Engineer: The target is a bacterial polyamine export protein, or possibly one domain of it.

Its sequence is: MVEAGALAGVLRKQEHELIENVFELESRTVPSSMTPRESVIWFDLHEDEQSLKNKVAEHPHSKFLVCNEDIDHIIGYVDSKDLLNRVLANQSLVLTGGVQIRNTLIVPDTLTLSEALESFKTAGEDFAVIMNEYALVVGIITLNDVMTTLMGDLVGQGLEEQIVARDEKLVADRWRYAD

The starting binder, a 77-residue minibinder, is: SFSRREIARAMRIVRRLIPYAIAMLGFGIDEGETMEEVMARAKTPQQKRLVVWYFNLRKLLAILQRLAREAEEEERQ

This is the structural model for those sequences.
Amino acid sequence: MVEAGALAGVLRKQEHELIENVFELESRTVPSSMTPRESVIWFDLHEDEQSLKNKVAEHPHSKFLVCNEDIDHIIGYVDSKDLLNRVLANQSLVLTGGVQIRNTLIVPDTLTLSEALESFKTAGEDFAVIMNEYALVVGIITLNDVMTTLMGDLVGQGLEEQIVARDEKLVADRWRYAD
Amino acid sequence: SFSRREIARAMRIVRRLIPYAIAMLGFGIDEGETMEEVMARAKTPQQKRLVVWYFNLRKLLAILQRLAREAEEEERQ
């Protein structure tokens, strides 16, 4: 009889998955958690203002790539907050007409998720474009993508949205009592 | 279940990640502060997500420390 030993070794399924996700941060590369190339929403540098507005309304992202004619010719990115501020100031959204286009952090497709976190920290960015050795865009990855990889497999039904949007106490209570 | 070596490796990874969360957050967290207290200082949605991530990493570290103690006890039996 080893009832005491059996209880000592019990690990909840949620706890087991978190530990596995920790190991995966050092072995999985950025493509494993990215928004793939075909799913990236981007603006052409010469996109007309109405088309730009329609894309923003349809795709509520915080940042949008700006590219010239194709996604592999990256100009930079625009922050949706900057676009909103221009609307409120009655300024044009034409990208060549004074919109701030910021430099994009670019990382190789061989970078591990943990190395991506270091790149975000060093650059002071939360968003990067992934390129392969042929200088083609493979996709984009955000700090939130990496955070979701670590945590989201357990709570993939919107717990992160609860935390950000509503009741931080509720989320804290769940983790405090999950042991 | 995880071996002692696997638990120790996971602990090293988590211990490395905690300072990254603090650095990205941009303000310090005292050891005794609760998530509620720290969350009150977070102003942006990204800061709020980083606070949650930090406390989840701390909780995960505590789980790993418990598992390490249990693994040592099992080896002595």

What is the site like?

Analyst: It is mostly helical, with hydrophobic residues flanked by charged ones. Binder helix 1 lies against target V22, F23, L117 and K121, while helix 3 meets target E15, I19, M147 and M151. Every structure and every effect on binding here is computed, not measured.

Engineer: Each trial modifies the best design so far, the incumbent. What does the binder swap K59V do?

Analyst: It is about level by the score, so it is not kept. In helix 3, K59 touches target W175, whereas valine meets target L154, E160 and I163 in a shifted pose, apparently an even trade.

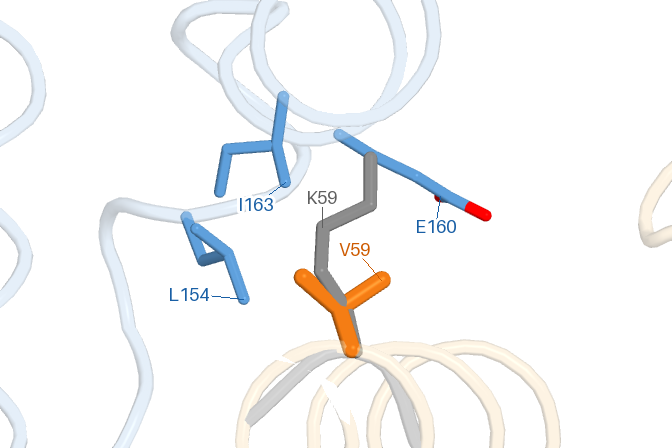
K59V near target L154, E160 and I163, with the old binder laid onto the new pose, the old side chain gray, the new orange and target residues blue. In every panel, a dashed line is a polar contact in that particular model; the text goes by what most predictions agree on, which may be fewer bonds.

Engineer: And K59R?

Analyst: Predicted binding is about the same, and the incumbent stays. Arginine keeps the charge but only grazes target L11 as the pose moves, suggesting that the contact with target W175 is dispensable.

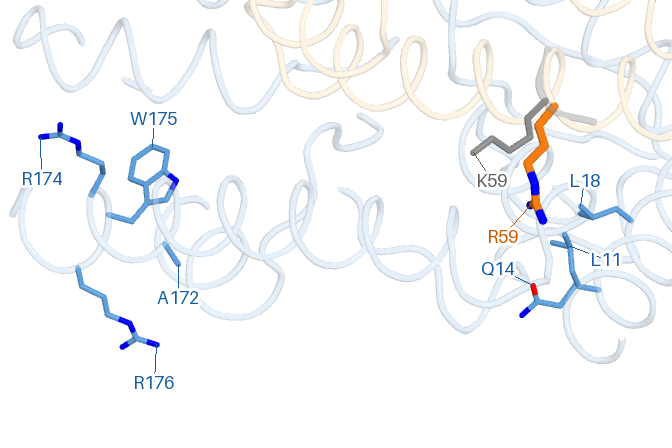
K59R with target L11, L18 and W175.

Engineer: What about Q46K, also in helix 3?

Analyst: It roughly ties by the score and is set aside. Glutamine already touches target D126, and lysine adds a salt bridge to it. Such pairs often yield little because both charges must shed water.

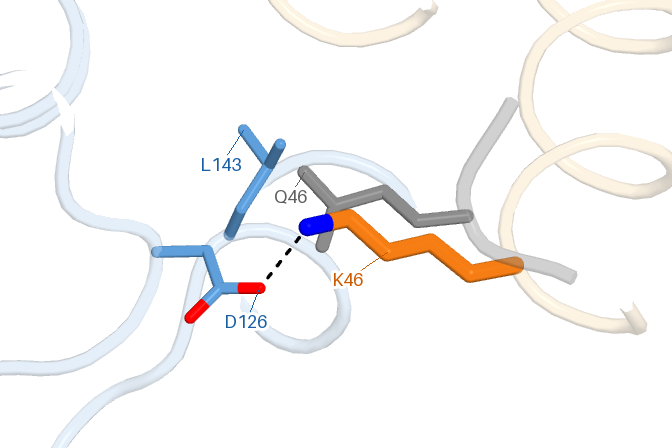
Q46K with target D126 and L143.

Engineer: How does R9F+I13V+L50I fare?

Analyst: It is predicted to weaken binding. In helix 1, F9 keeps target F23 and adds E26, but the smaller V13 loses both, retaining only target V22. In helix 3, I50 loses a faint contact with target L143, and the pose shifts. Reduced coverage at position 13 may matter, though no swap is isolated.

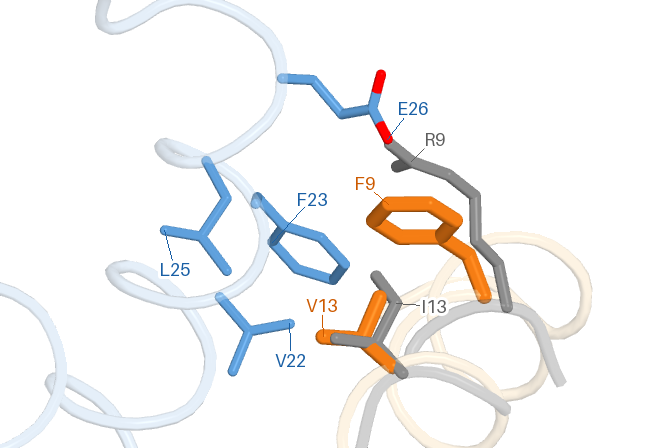
R9F+I13V with target V22, F23 and E26, the old binder overlaid on the new pose.

Engineer: And I13M+M39Y+L67I?

Analyst: It is inferior by the score. M13 exchanges target F23 for L25, and I67, in helix 3, leaves target L11 and merely brushes I19. Y39 gives helix 2 a hydrogen bond to target D167, but in the altered pose the gains seem not to cover the losses.

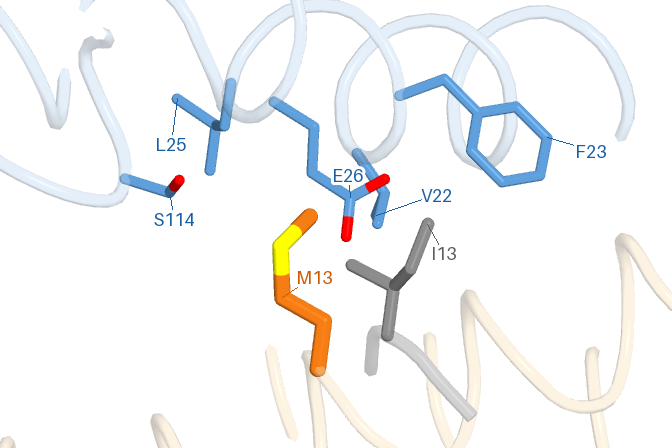
I13M with target V22, F23, L25 and E26.

Engineer: What happens with E6D+Y20E+N56P?

Analyst: The variant is predicted to bind more weakly. D6 still touches target F23. In helix 1, Y20 rests against target L117 and K121 and hydrogen-bonds to E118; glutamate keeps K121 but brings a negative charge near E118. P56 adds target L154 to its M151 contact, yet proline can distort helix 3. Either repulsion or distortion could be responsible.

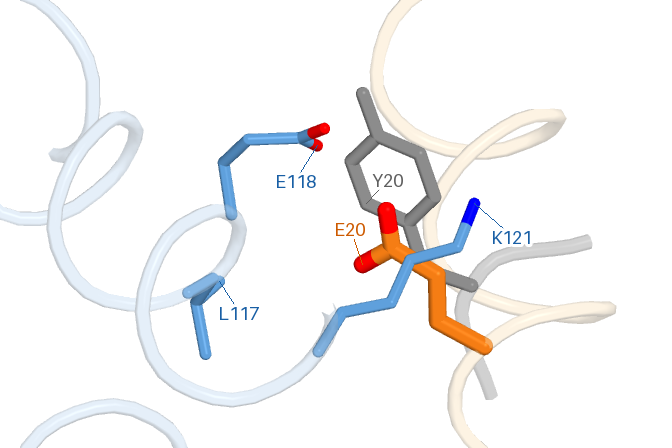
Y20E with target L117, E118 and K121.

Engineer: And Y20E+Q46E+L64N?

Analyst: This is inferior by the score. Binder E20 again sits near target E118, E46 approaches the like charge of target D126, and the polar N64 nearly loses target I19. Repulsion and lost hydrophobic contact are both plausible causes. The starting design remains the incumbent.

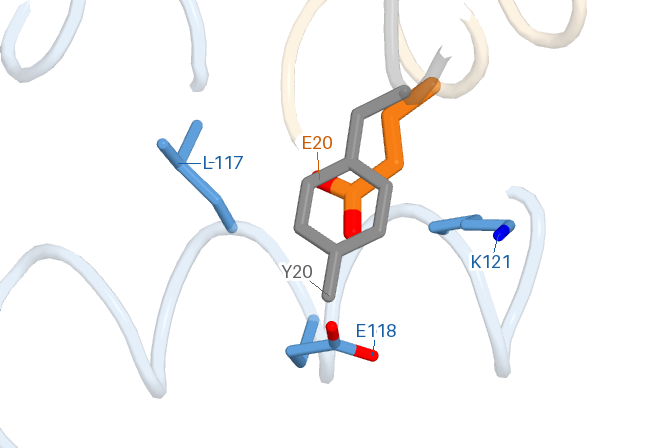
Y20E in this combination, beside target L117, E118 and K121.

Engineer: What does A21I do?

Analyst: It is predicted to strengthen binding and becomes the incumbent. Neither side chain at this helix 1 position makes steady target contact. Elsewhere, binder L17 gains target L117 and binder Q46 loses target D126. The contacts don't readily explain the gain, so the effect may be indirect.

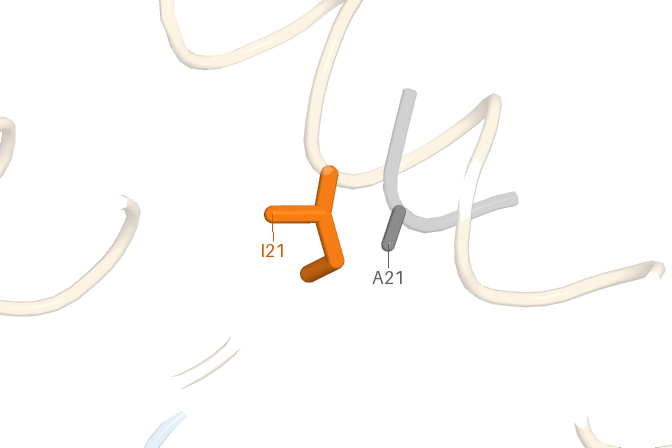
A21I, with no target residue close enough to draw.

Engineer: With I21 carried forward, how does F2L+I63M+R66H do?

Analyst: It is far inferior by the score. F2, in the binder's opening loop, spans target H16, I19, E20 and F23, whereas leucine reaches only I19. In helix 3, M63 adds target I19, and H66 loses arginine's light contacts with target A6 and E15. Losing the broad aromatic ring is a likely contributor, but the other swaps may share the blame.

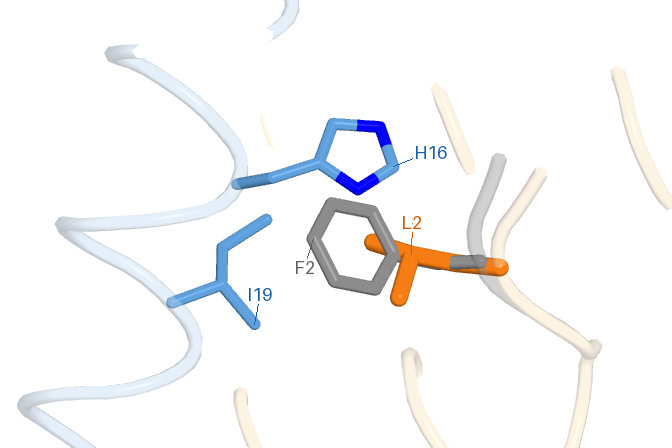
F2L with target H16 and I19, the old binder overlaid on the new pose.

Engineer: What about K59W?

Analyst: Predicted binding hardly changes, so the incumbent stands. K59 has no steady partner in this incumbent, while tryptophan reaches target E15, L18 and R174 in a shifted pose. With small, charged and aromatic replacements all tying, this position seems to matter little.

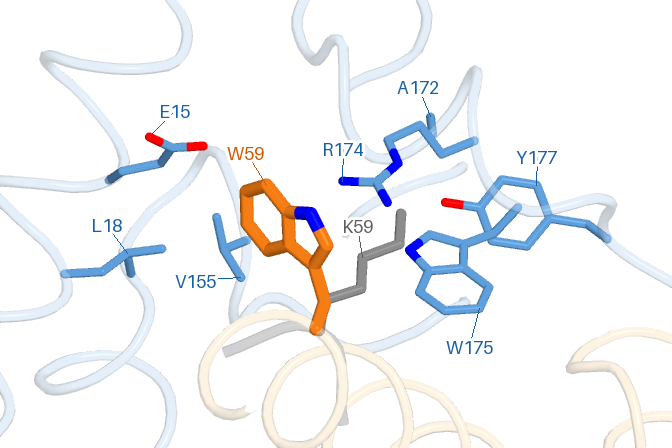
K59W with target E15, L18 and R174.

Engineer: And R66F alone?

Analyst: It is predicted to bind far more weakly. R66 only skims target A6 and E15, and the variant cannot be placed reliably, so its contacts are unknown. A long, charged side chain may suit this spot better than a ring, but that is tentative.

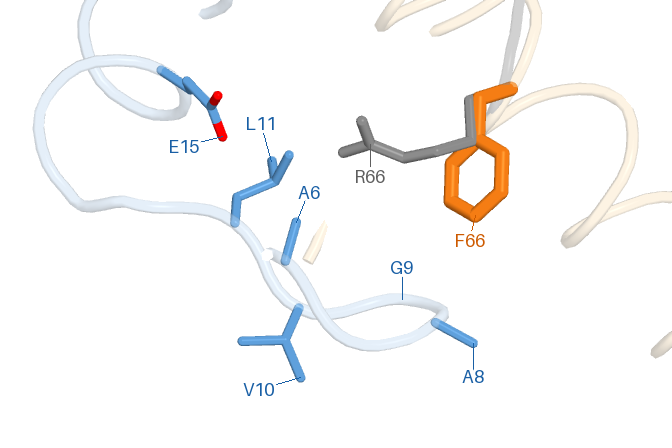
R66F laid onto the earlier design's pose, with target A6, L11 and E15.

Engineer: How does F2K+E36N+M39Y turn out?

Analyst: It is far inferior by the score. K2 holds none of phenylalanine's contacts, the pose moves, and binder A10 loses target F23. In helix 2, N36 removes a like charge near target E168 and Y39 hydrogen-bonds to target D167. Both look helpful, so suspicion falls on losing F2, without proof.

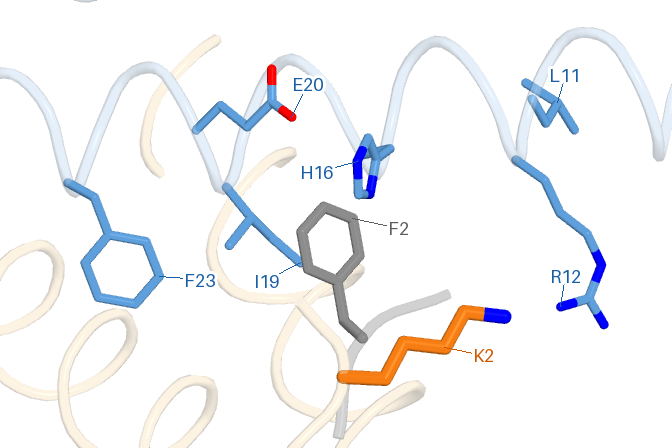
F2K with target H16, I19, E20 and F23.

Engineer: What does A10I do in helix 1?

Analyst: It is predicted to weaken binding greatly. Alanine sits against target F23, and isoleucine also reaches target I19 and V22, but the pose shifts. The extra bulk probably disturbs a close fit between helices; more contacts need not mean a better interface.

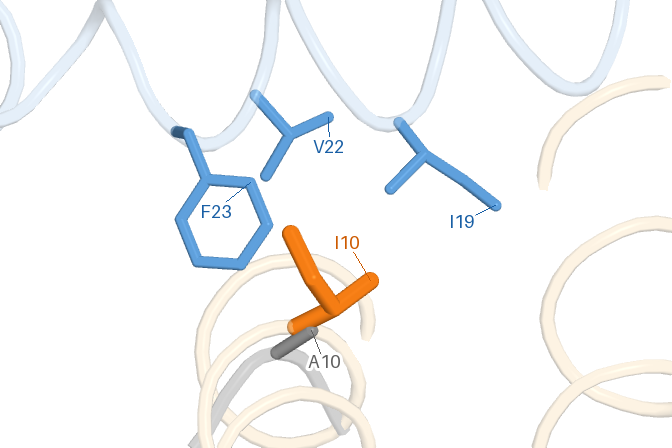
A10I with target I19, V22 and F23.

Engineer: And L67W in helix 3?

Analyst: This variant is predicted to bind more tightly and becomes the incumbent. Leucine scarcely reaches target I19, whereas tryptophan lies across target R12, E15, H16 and I19 and hydrogen-bonds to E15. Its broad ring and NH group seem suited to this partly polar surface. The pose adjusts, bringing binder A10 and L60 against target V22, though binder R66 now nears the like charge of target R12.

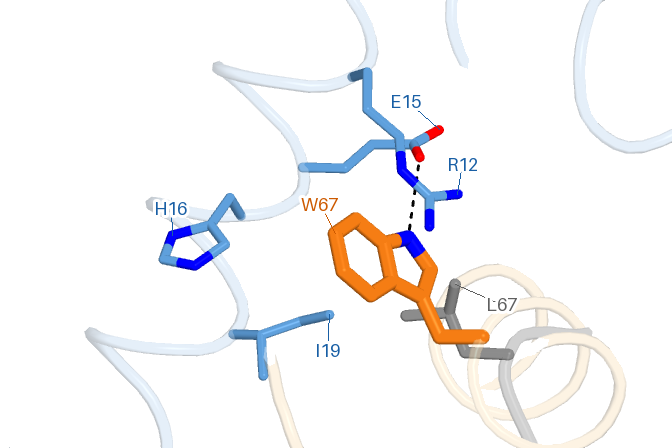
L67W with target R12, E15, H16 and I19, the old binder overlaid on the new pose.

Engineer: With I21 and W67 in place, what about P45D?

Analyst: It is about even by the score and is not kept. Neither residue at this helix 3 position contacts the target steadily here, which fits the result.

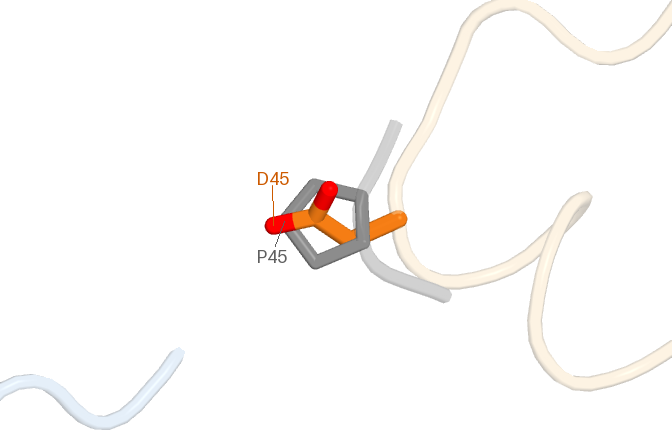
P45D, with no target residue near enough to show.

Engineer: And E6D alone?

Analyst: Predicted binding is essentially unchanged, and the incumbent stays. Both acids touch target F23 from helix 1, so the shorter one appears sufficient.

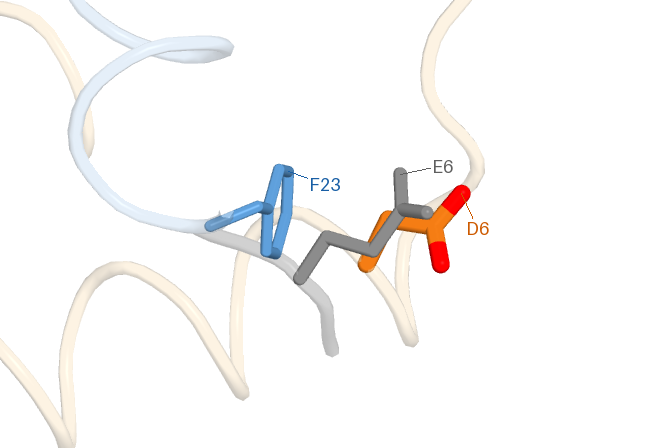
E6D with target F23.

Engineer: How does E6D+Y20I+M24L fare?

Analyst: It is superior by the score and becomes the incumbent. D6 keeps target F23. Binder I20 retains target L117 and K121 and adds E118, without glutamate's charge. Where M24 touches only target L143, leucine also reaches F120, K121 and G124. Binder I21 gains target M147 and A23 regains target K121, although A10 loses target V22. Since E6D alone is neutral, the gain probably comes from a snugger fit at positions 20 and 24, whose shares cannot be separated.

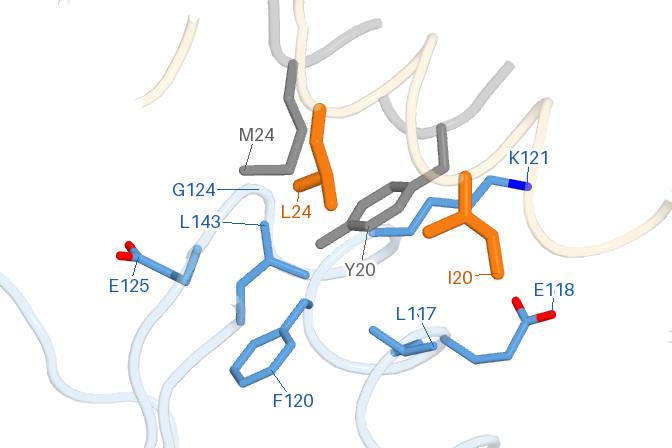
Y20I+M24L with target L117, E118, F120, K121, G124 and L143.

Engineer: Which design is best overall?

Analyst: The one carrying E6D+Y20I+A21I+M24L+L67W. It is predicted to bind far more tightly than the start, with a confidently modelled interface.

Its sequence is: SFSRRDIARAMRIVRRLIPIIIALLGFGIDEGETMEEVMARAKTPQQKRLVVWYFNLRKLLAILQRWAREAEEEERQ

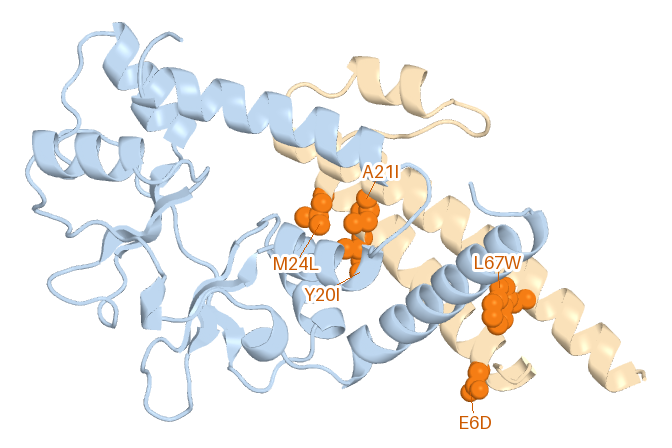
The final complex, with the target pale blue, the binder pale orange and side chains that differ from the start as orange spheres.

Engineer: What does this target want from a binder?

Analyst: The predictions favor broad aromatic side chains against the target helix running through R12 to F23: tryptophan at binder position 67 and, judging from combined swaps, phenylalanine at 2. Beside target V22 and F23, they favor a small alanine at 10 and possibly isoleucine at 13. Toward target L117, F120, L143 and M147, they favor branched hydrophobic residues at 20, 21 and 24. Binder W53 against target M147 and M151, and the salt bridge from binder R16 to target E26, also carry the modelled interface, though no trial tests them.

The predictions argue against bulk at 10 and against replacing R66 with a ring. Less certainly, they disfavor acids facing target E118 or D126, proline at 56 and a polar residue at 64. Binder positions 6, 45 and 59 tolerate the swaps tried but show no predicted gain of their own.